# A nanobody against a TIGR03089 family protein

The nanobody covers a surface of an Actinomycetes TIGR03089 family protein made up of the acidic end of a helix, neighboring hydrophobic side chains, and loops with exposed backbone.

Target sequence: MSGVGRGTLAGLLDRVADRSAPFVTHYDESTGERTELSATTAANWVAKTANFLVDELDAAPGTRLRLGLPTHWQRVVWLLSAWEVGAAVTDGPADIGVSGPELRADEPVRLAASLLPFGARFPDPPAGFVDLGAELPGQGDHFLALDPPTPDEVALDLGGTTLTHRQLLTTTVPDPRRLVVTPGDVGRDARLVTAAATGGGSLVLVTAADPDRRAAIAVQEQAT

Starting nanobody: QVQLQESGGGLVQPGGSLRLSCAASGFTVSEAKMSWVRQAPGEGREWVSGILRIGSRIDYADSVKGRFTIARDNVKNTLYLLMDSLKSDDTAVYYCAKGLRRNRRRGRLYADSWGQGTQVTVSS

In silico complex, binder last:
């Protein structure tokens, strides 16, 4: 999409040179889950999520989305998907709330992620929420933005501080490394995702692990 | 097979009211994003109103806010547009659409399915 998304966070995964290499790997040591997405596989999840946002929820540049997921491969997908459609990821008032496994019903549109292994739907769907595990698999895996973001569109609005697409790109140093990532806030993860995607790097998310187990995973994954 | 059939158009005086209906078959209106779009003579298509599947969230074009009301009847599988305080500028063919995507900045519209339209003429 020449010219569209220039200077924006849209299409970040399309720019990765080796699309078959791991982009995000997630060790959830509380469940024993290891999930690994190449840039190609992550882009498929992002396309499905972006199509859902536009087709079902009328998301567009200026839409506000609260991303209430912990550090997780799904948070990575949701960050990239929000940016594809021009939605601002915020911790304040929003049109759409994404939460899980701890649910919050603060927004008029309430999306729930079970965060069970393999992106599974809830066994007992929570009342008043849209079960993302039920909705996303049926979405198209190609996304073409009819109303793409501009570089001056807000990408993050966290703690009263805004960053546009241009600002996040220009203030984040591309990183070619394979990095171990422990739990952190959305803003930290947003910078790591941007750095990895622009630098040809990858992320190894390690959650619910003690320091010795985390160190062992870092060695196993050849990550720093 | 998805089909949409609009009705309820006609000739009305300025300040008057009309109710448009869109009878749907081949799907359930409550399970789809539904929209009303209009096309005035010699003009492109203009989005008027929509209702989402999720949360039944409703939105209107600024030109019709406070005058038009979108609603659906899941028993009759029908989408409605209640139009009050009609103006000559509301003269158009009105279309029902399933699965509409909008480019709000450029006014481009795509839909999975369109009805054939019903004419609304506001004239003294």

Residues are numbered sequentially along each chain, not by an antibody scheme. All structures and binding effects here are computed rather than measured, and may be mistaken.

At the start, K33 in the binder's CDR1 forms a salt bridge with target D58. In CDR2, R53 pairs with target E56 and E135, while L52 and I54 rest against target L57. CDR3 reaches from the helix to the target loop around L146.

## The CDR2 edge and the L146 loop

The first variant, R57N/N103Q, is predicted to strengthen binding and becomes the current lead. Binder R57 only grazes target D95, whereas asparagine hydrogen-bonds to the backbone of target P108. At binder position 103, the longer glutamine keeps the hydrogen bond to the target's L146 backbone but no longer lies against D147. Either mutation could account for the gain.

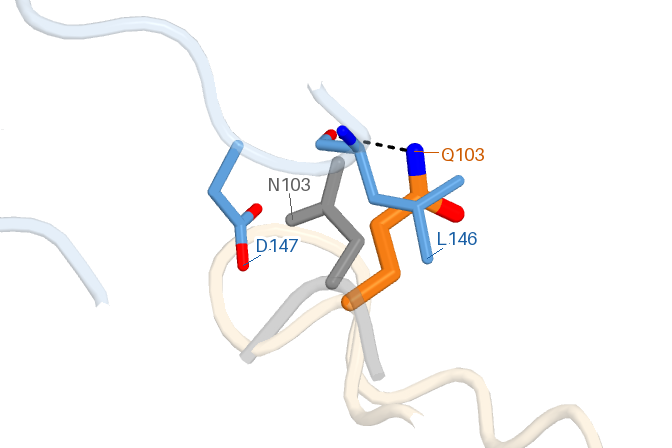
Binder mutation N103Q beside target L146 and D147, with the old side chain gray, the new one orange and target residues blue. Only one of the repeated predictions is pictured each time, with dashes for its possible hydrogen bonds; only those that persist from model to model count as bonds in the text.

For N57R/L109V, the predicted effect is positive, so the current lead now carries N103Q/L109V. The restored arginine gives up the bond to target P108, and binder position 109 makes no lasting contact with either side chain. Binder K33 regains a hydrogen bond to the target's V54 backbone, lost in the previous variant, but the contacts at the mutated sites do not explain the gain.

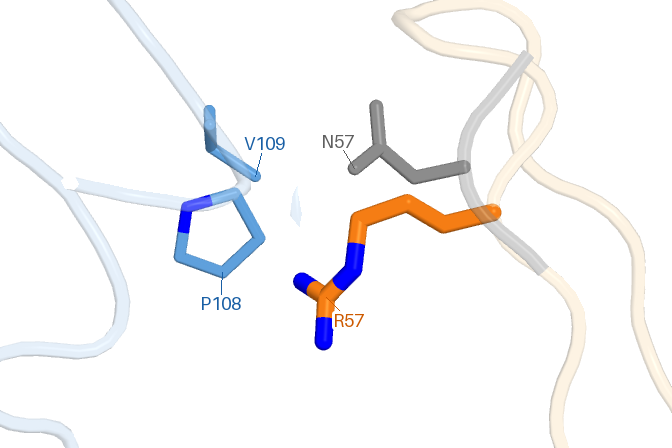
Binder mutation N57R near target P108 and V109.

R57L/Q103T is expected to hurt considerably and is not kept. The new leucine settles against target V109. Threonine touches target L146 and D147 but loses the backbone hydrogen bond, perhaps because its short, branched side chain cannot place a donor where an amide can.

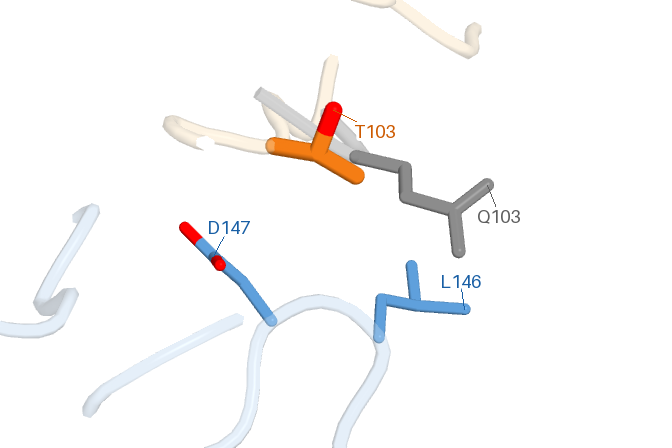
Binder mutation Q103T with target L146 and D147.

Q103F/R105N is computed to be strongly unfavorable. Phenylalanine stays against target L146 but has no side-chain donor for its backbone. Binder R105 hydrogen-bonds to target D147 and the P148 backbone, while the shorter asparagine only brushes D147. Both mutations remove bonds to the same loop, so both may contribute.

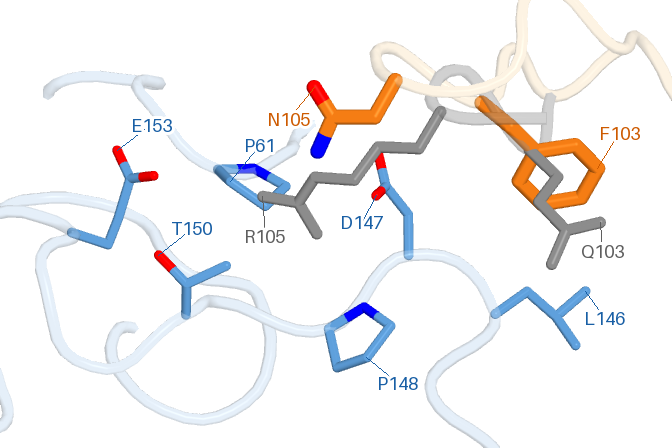
Binder mutations R105N and Q103F with target P61, L146, D147, P148, T150 and E153.

R57K/Q103F is predicted to destabilize the complex greatly. Lysine adds contact with target P108 and V109, and binder R105 trades its hydrogen bond to target D147 for a salt bridge. However, target L146 loses both its hydrogen bond from binder position 103 and its contact with binder Y110. That missing bond recurs in these paired mutations, making it a plausible cause.

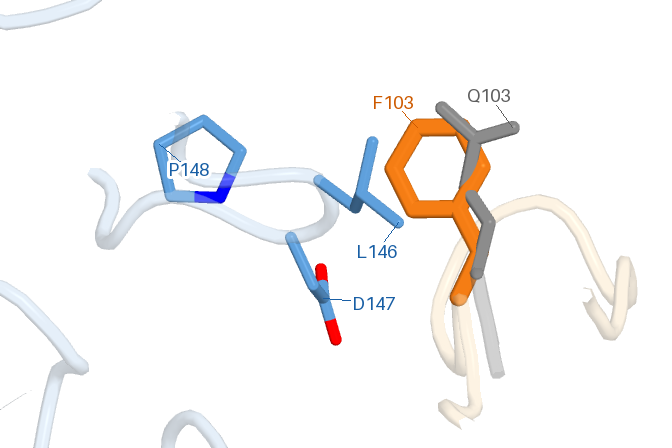
Binder mutation Q103F beside target L146, D147 and P148.

## Around the acidic end of the helix

L52I/R104D has a large negative predicted effect. In the current lead, binder L52 touches target L57, while binder R104 lies against target A60 and bonds through its own backbone to target D147. The variant cannot be placed reliably on the target, so its contacts are unknown. Aspartate might be repelled by target D58 and D147, though the altered branching at binder position 52 could also matter.

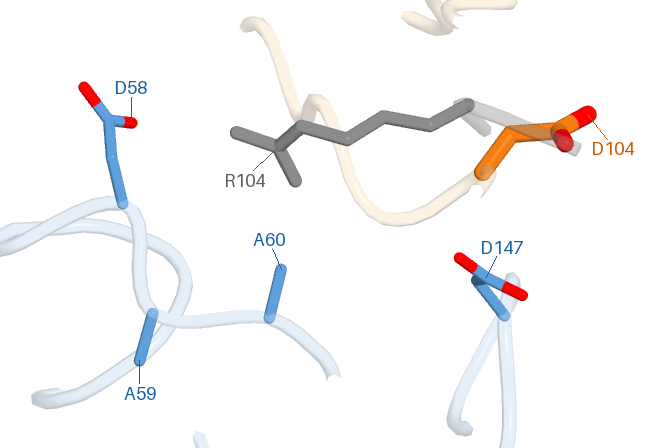
Binder mutation R104D with target D58, A59, A60 and D147.

On its own, R104K is predicted to weaken binding. Lysine preserves the charge and the backbone bond to target D147, but the contact with target A60 disappears, as does binder R105's bond to D147. This suggests that arginine's reach and flat guanidinium group supply something beyond positive charge.

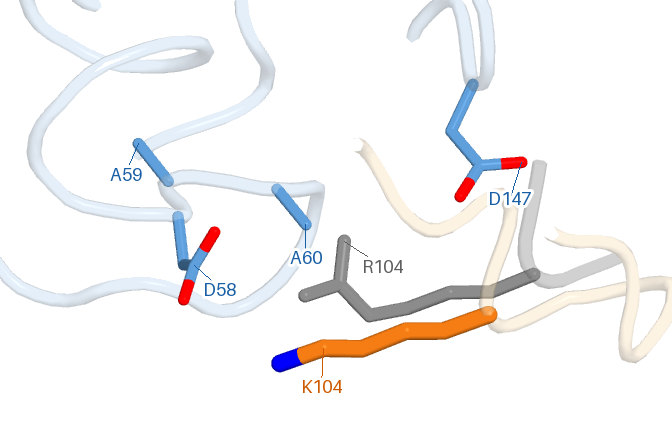
Binder mutation R104K with target D58, A59, A60 and D147.

K33N/R102N is expected to hurt badly. Binder K33 bonds to the backbone of target V54 and D55 and pairs with D58, a natural fit for a cation at a helix end where carbonyls are exposed. Asparagine retains only the D55 bond. Binder position 102 has marginal contacts before and after. The nanobody also shifts, and its Q103 leaves target L146. Losing the lysine is a likely cause, although it is not tested alone.

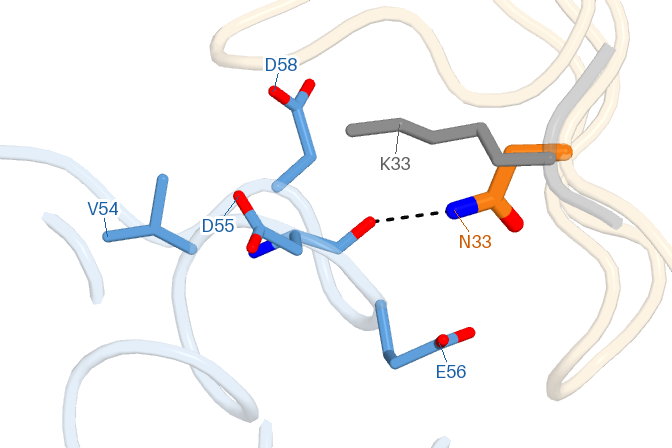
Binder mutation K33N beside target V54, D55, E56 and D58.

R101W/R102L is computed to be highly unfavorable, leaving the current lead unchanged. Both arginines make only glancing contact in that design, R101 with target D55 and L146, and R102 with target L146 and D147. No trustworthy binding arrangement emerges for the variant, so contacts cannot explain the result. Removing positive charge near an acidic surface is one possibility, and a change in CDR3 shape is another.

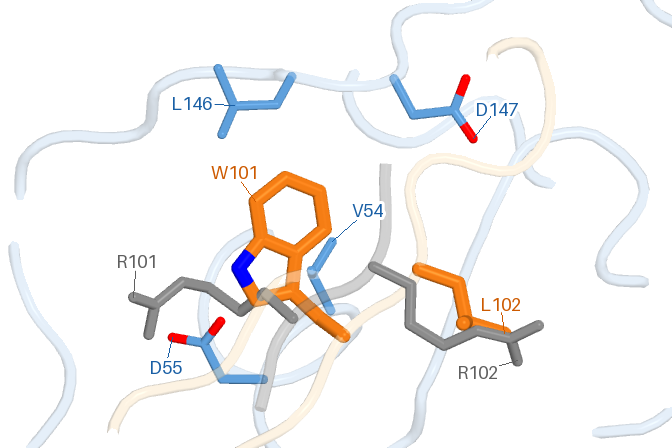
Binder mutations R101W and R102L with target V54, D55, L146 and D147.

## The flanks of the site, near V130 and L146

G55F is predicted to stabilize the complex and joins N103Q/L109V in the current lead. Glycine has no persistent target contact, whereas the phenyl ring lies across target V109, R110, G128, F129 and V130. Binder R57 also gains contact with target P108, while binder I54 loses target F52. Burial of a largely nonpolar patch probably explains the benefit.

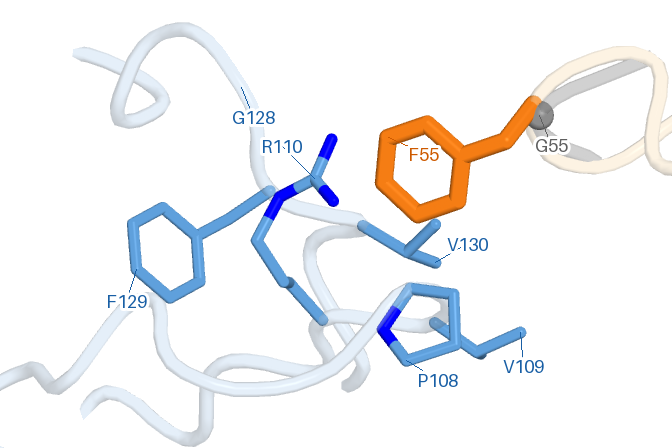
Binder mutation G55F with target P108, V109, R110, G128, F129 and V130.

With F55E, the predicted effect is negative. Glutamate forms a salt bridge with target R110 but gives up the ring's broad contact. An ion pair competing with water apparently does not make up for the lost packing.

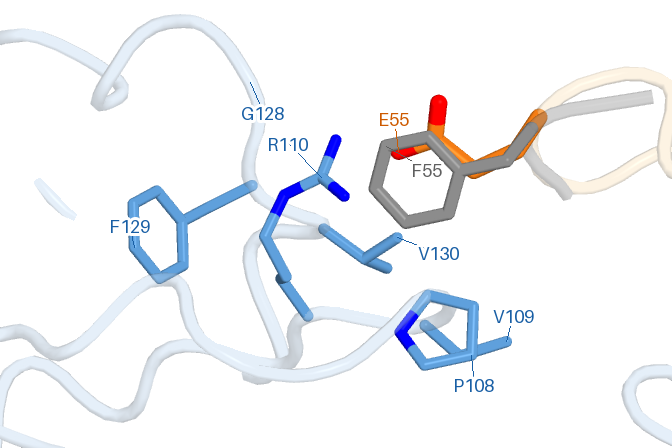
Binder mutation F55E with target P108, V109, R110, G128, F129 and V130.

F55W/R105Q is predicted to weaken binding. Tryptophan covers the same target residues as phenylalanine, and glutamine keeps the hydrogen bonds to target D147 and P148. The contacts offer no clear explanation. A poorer fit of the larger ring or the loss of charge near D147 could be responsible.

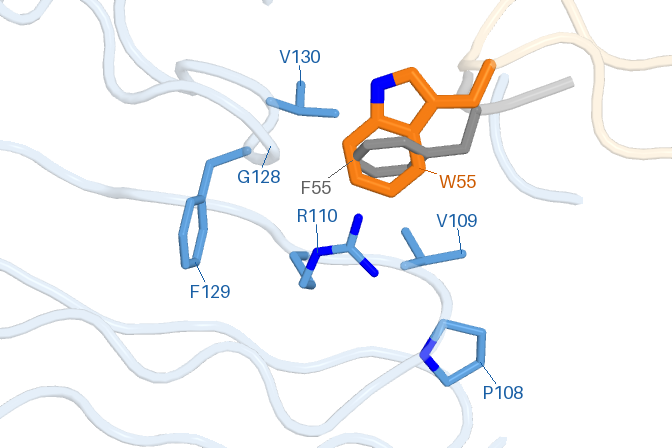
Binder mutation F55W with target P108, V109, R110, G128, F129 and V130.

The single mutation Q103Y is computed to be strongly unfavorable. Tyrosine touches target L146 without bonding to its backbone. Binder R105 also loses its bond to target D147, picking up contact with target P61 and a salt bridge with E153. Here position 103 is isolated, which supports the inference that an amide secures this loop better than a bulky ring.

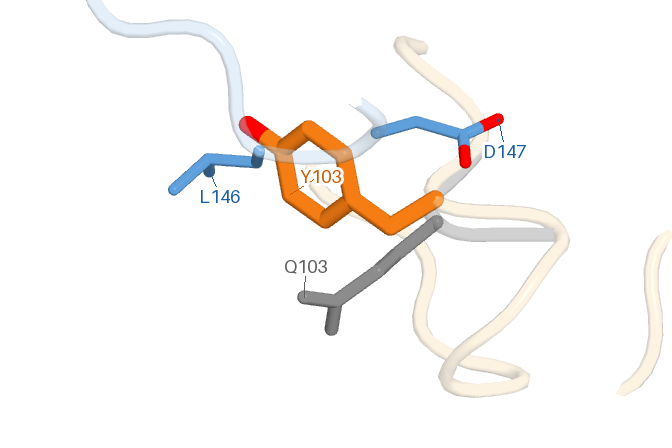
Binder mutation Q103Y beside target L146 and D147.

I54W/R57F is predicted to destabilize the complex severely. Tryptophan adds target F52, E56 and E135 to isoleucine's contacts, and the new phenylalanine adds target R110 to arginine's. Meanwhile, binder F55 loses target V109, R110 and V130. The larger neighbors may gain their contacts by crowding F55 off its patch.

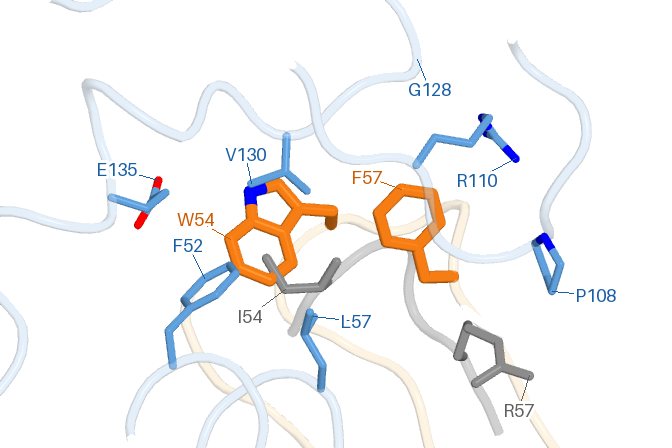
Binder mutations I54W and R57F with target F52, L57, P108, R110, G128, V130 and E135.

F55S/R57I is expected to hurt substantially. Isoleucine keeps arginine's contacts with target P108 and V109, but the small, polar serine only skims target V130. Uncovering the patch is the likeliest reason, though the charge lost at binder position 57 may contribute.

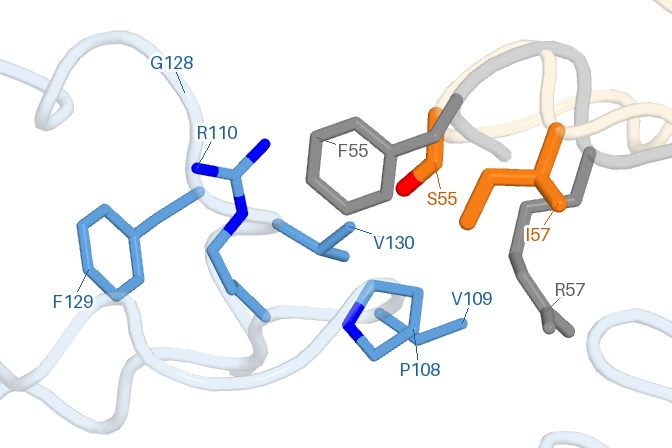
Binder mutations F55S and R57I with target P108, V109, R110, G128, F129 and V130.

## The interface as a whole

The best design carries G55F/N103Q/L109V. Together these mutations are predicted to strengthen binding greatly over the start, and the interface is modelled with confidence.

Final nanobody: QVQLQESGGGLVQPGGSLRLSCAASGFTVSEAKMSWVRQAPGEGREWVSGILRIFSRIDYADSVKGRFTIARDNVKNTLYLLMDSLKSDDTAVYYCAKGLRRQRRRGRVYADSWGQGTQVTVSS

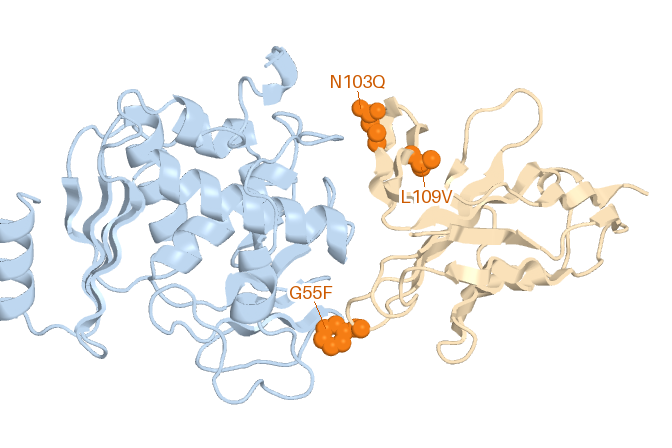
The final complex, with the target pale blue, the binder pale orange and side chains that differ from the start as orange spheres.

The predictions favor positive side chains facing the target's acids: binder K33 at D58 and the helix backbone, R53 at E56 and E135, and R101 at D55. R53 is never varied, so its role rests on contacts alone. Along the target's L146 loop, they favor an amide at binder position 103 that bonds to the backbone, followed by arginine at 104 and, less certainly, at 105.

In CDR2, they favor phenylalanine at position 55, covering the patch between target V109 and V130, with binder L52 and I54 against target L57. Binder V109 is carried along without an evident interface role.

The changes to avoid, by these predictions, are aromatic rings at binder position 103, small or acidic residues at 55, bulky rings at both 54 and 57, and loss of positive charge near the acidic helix.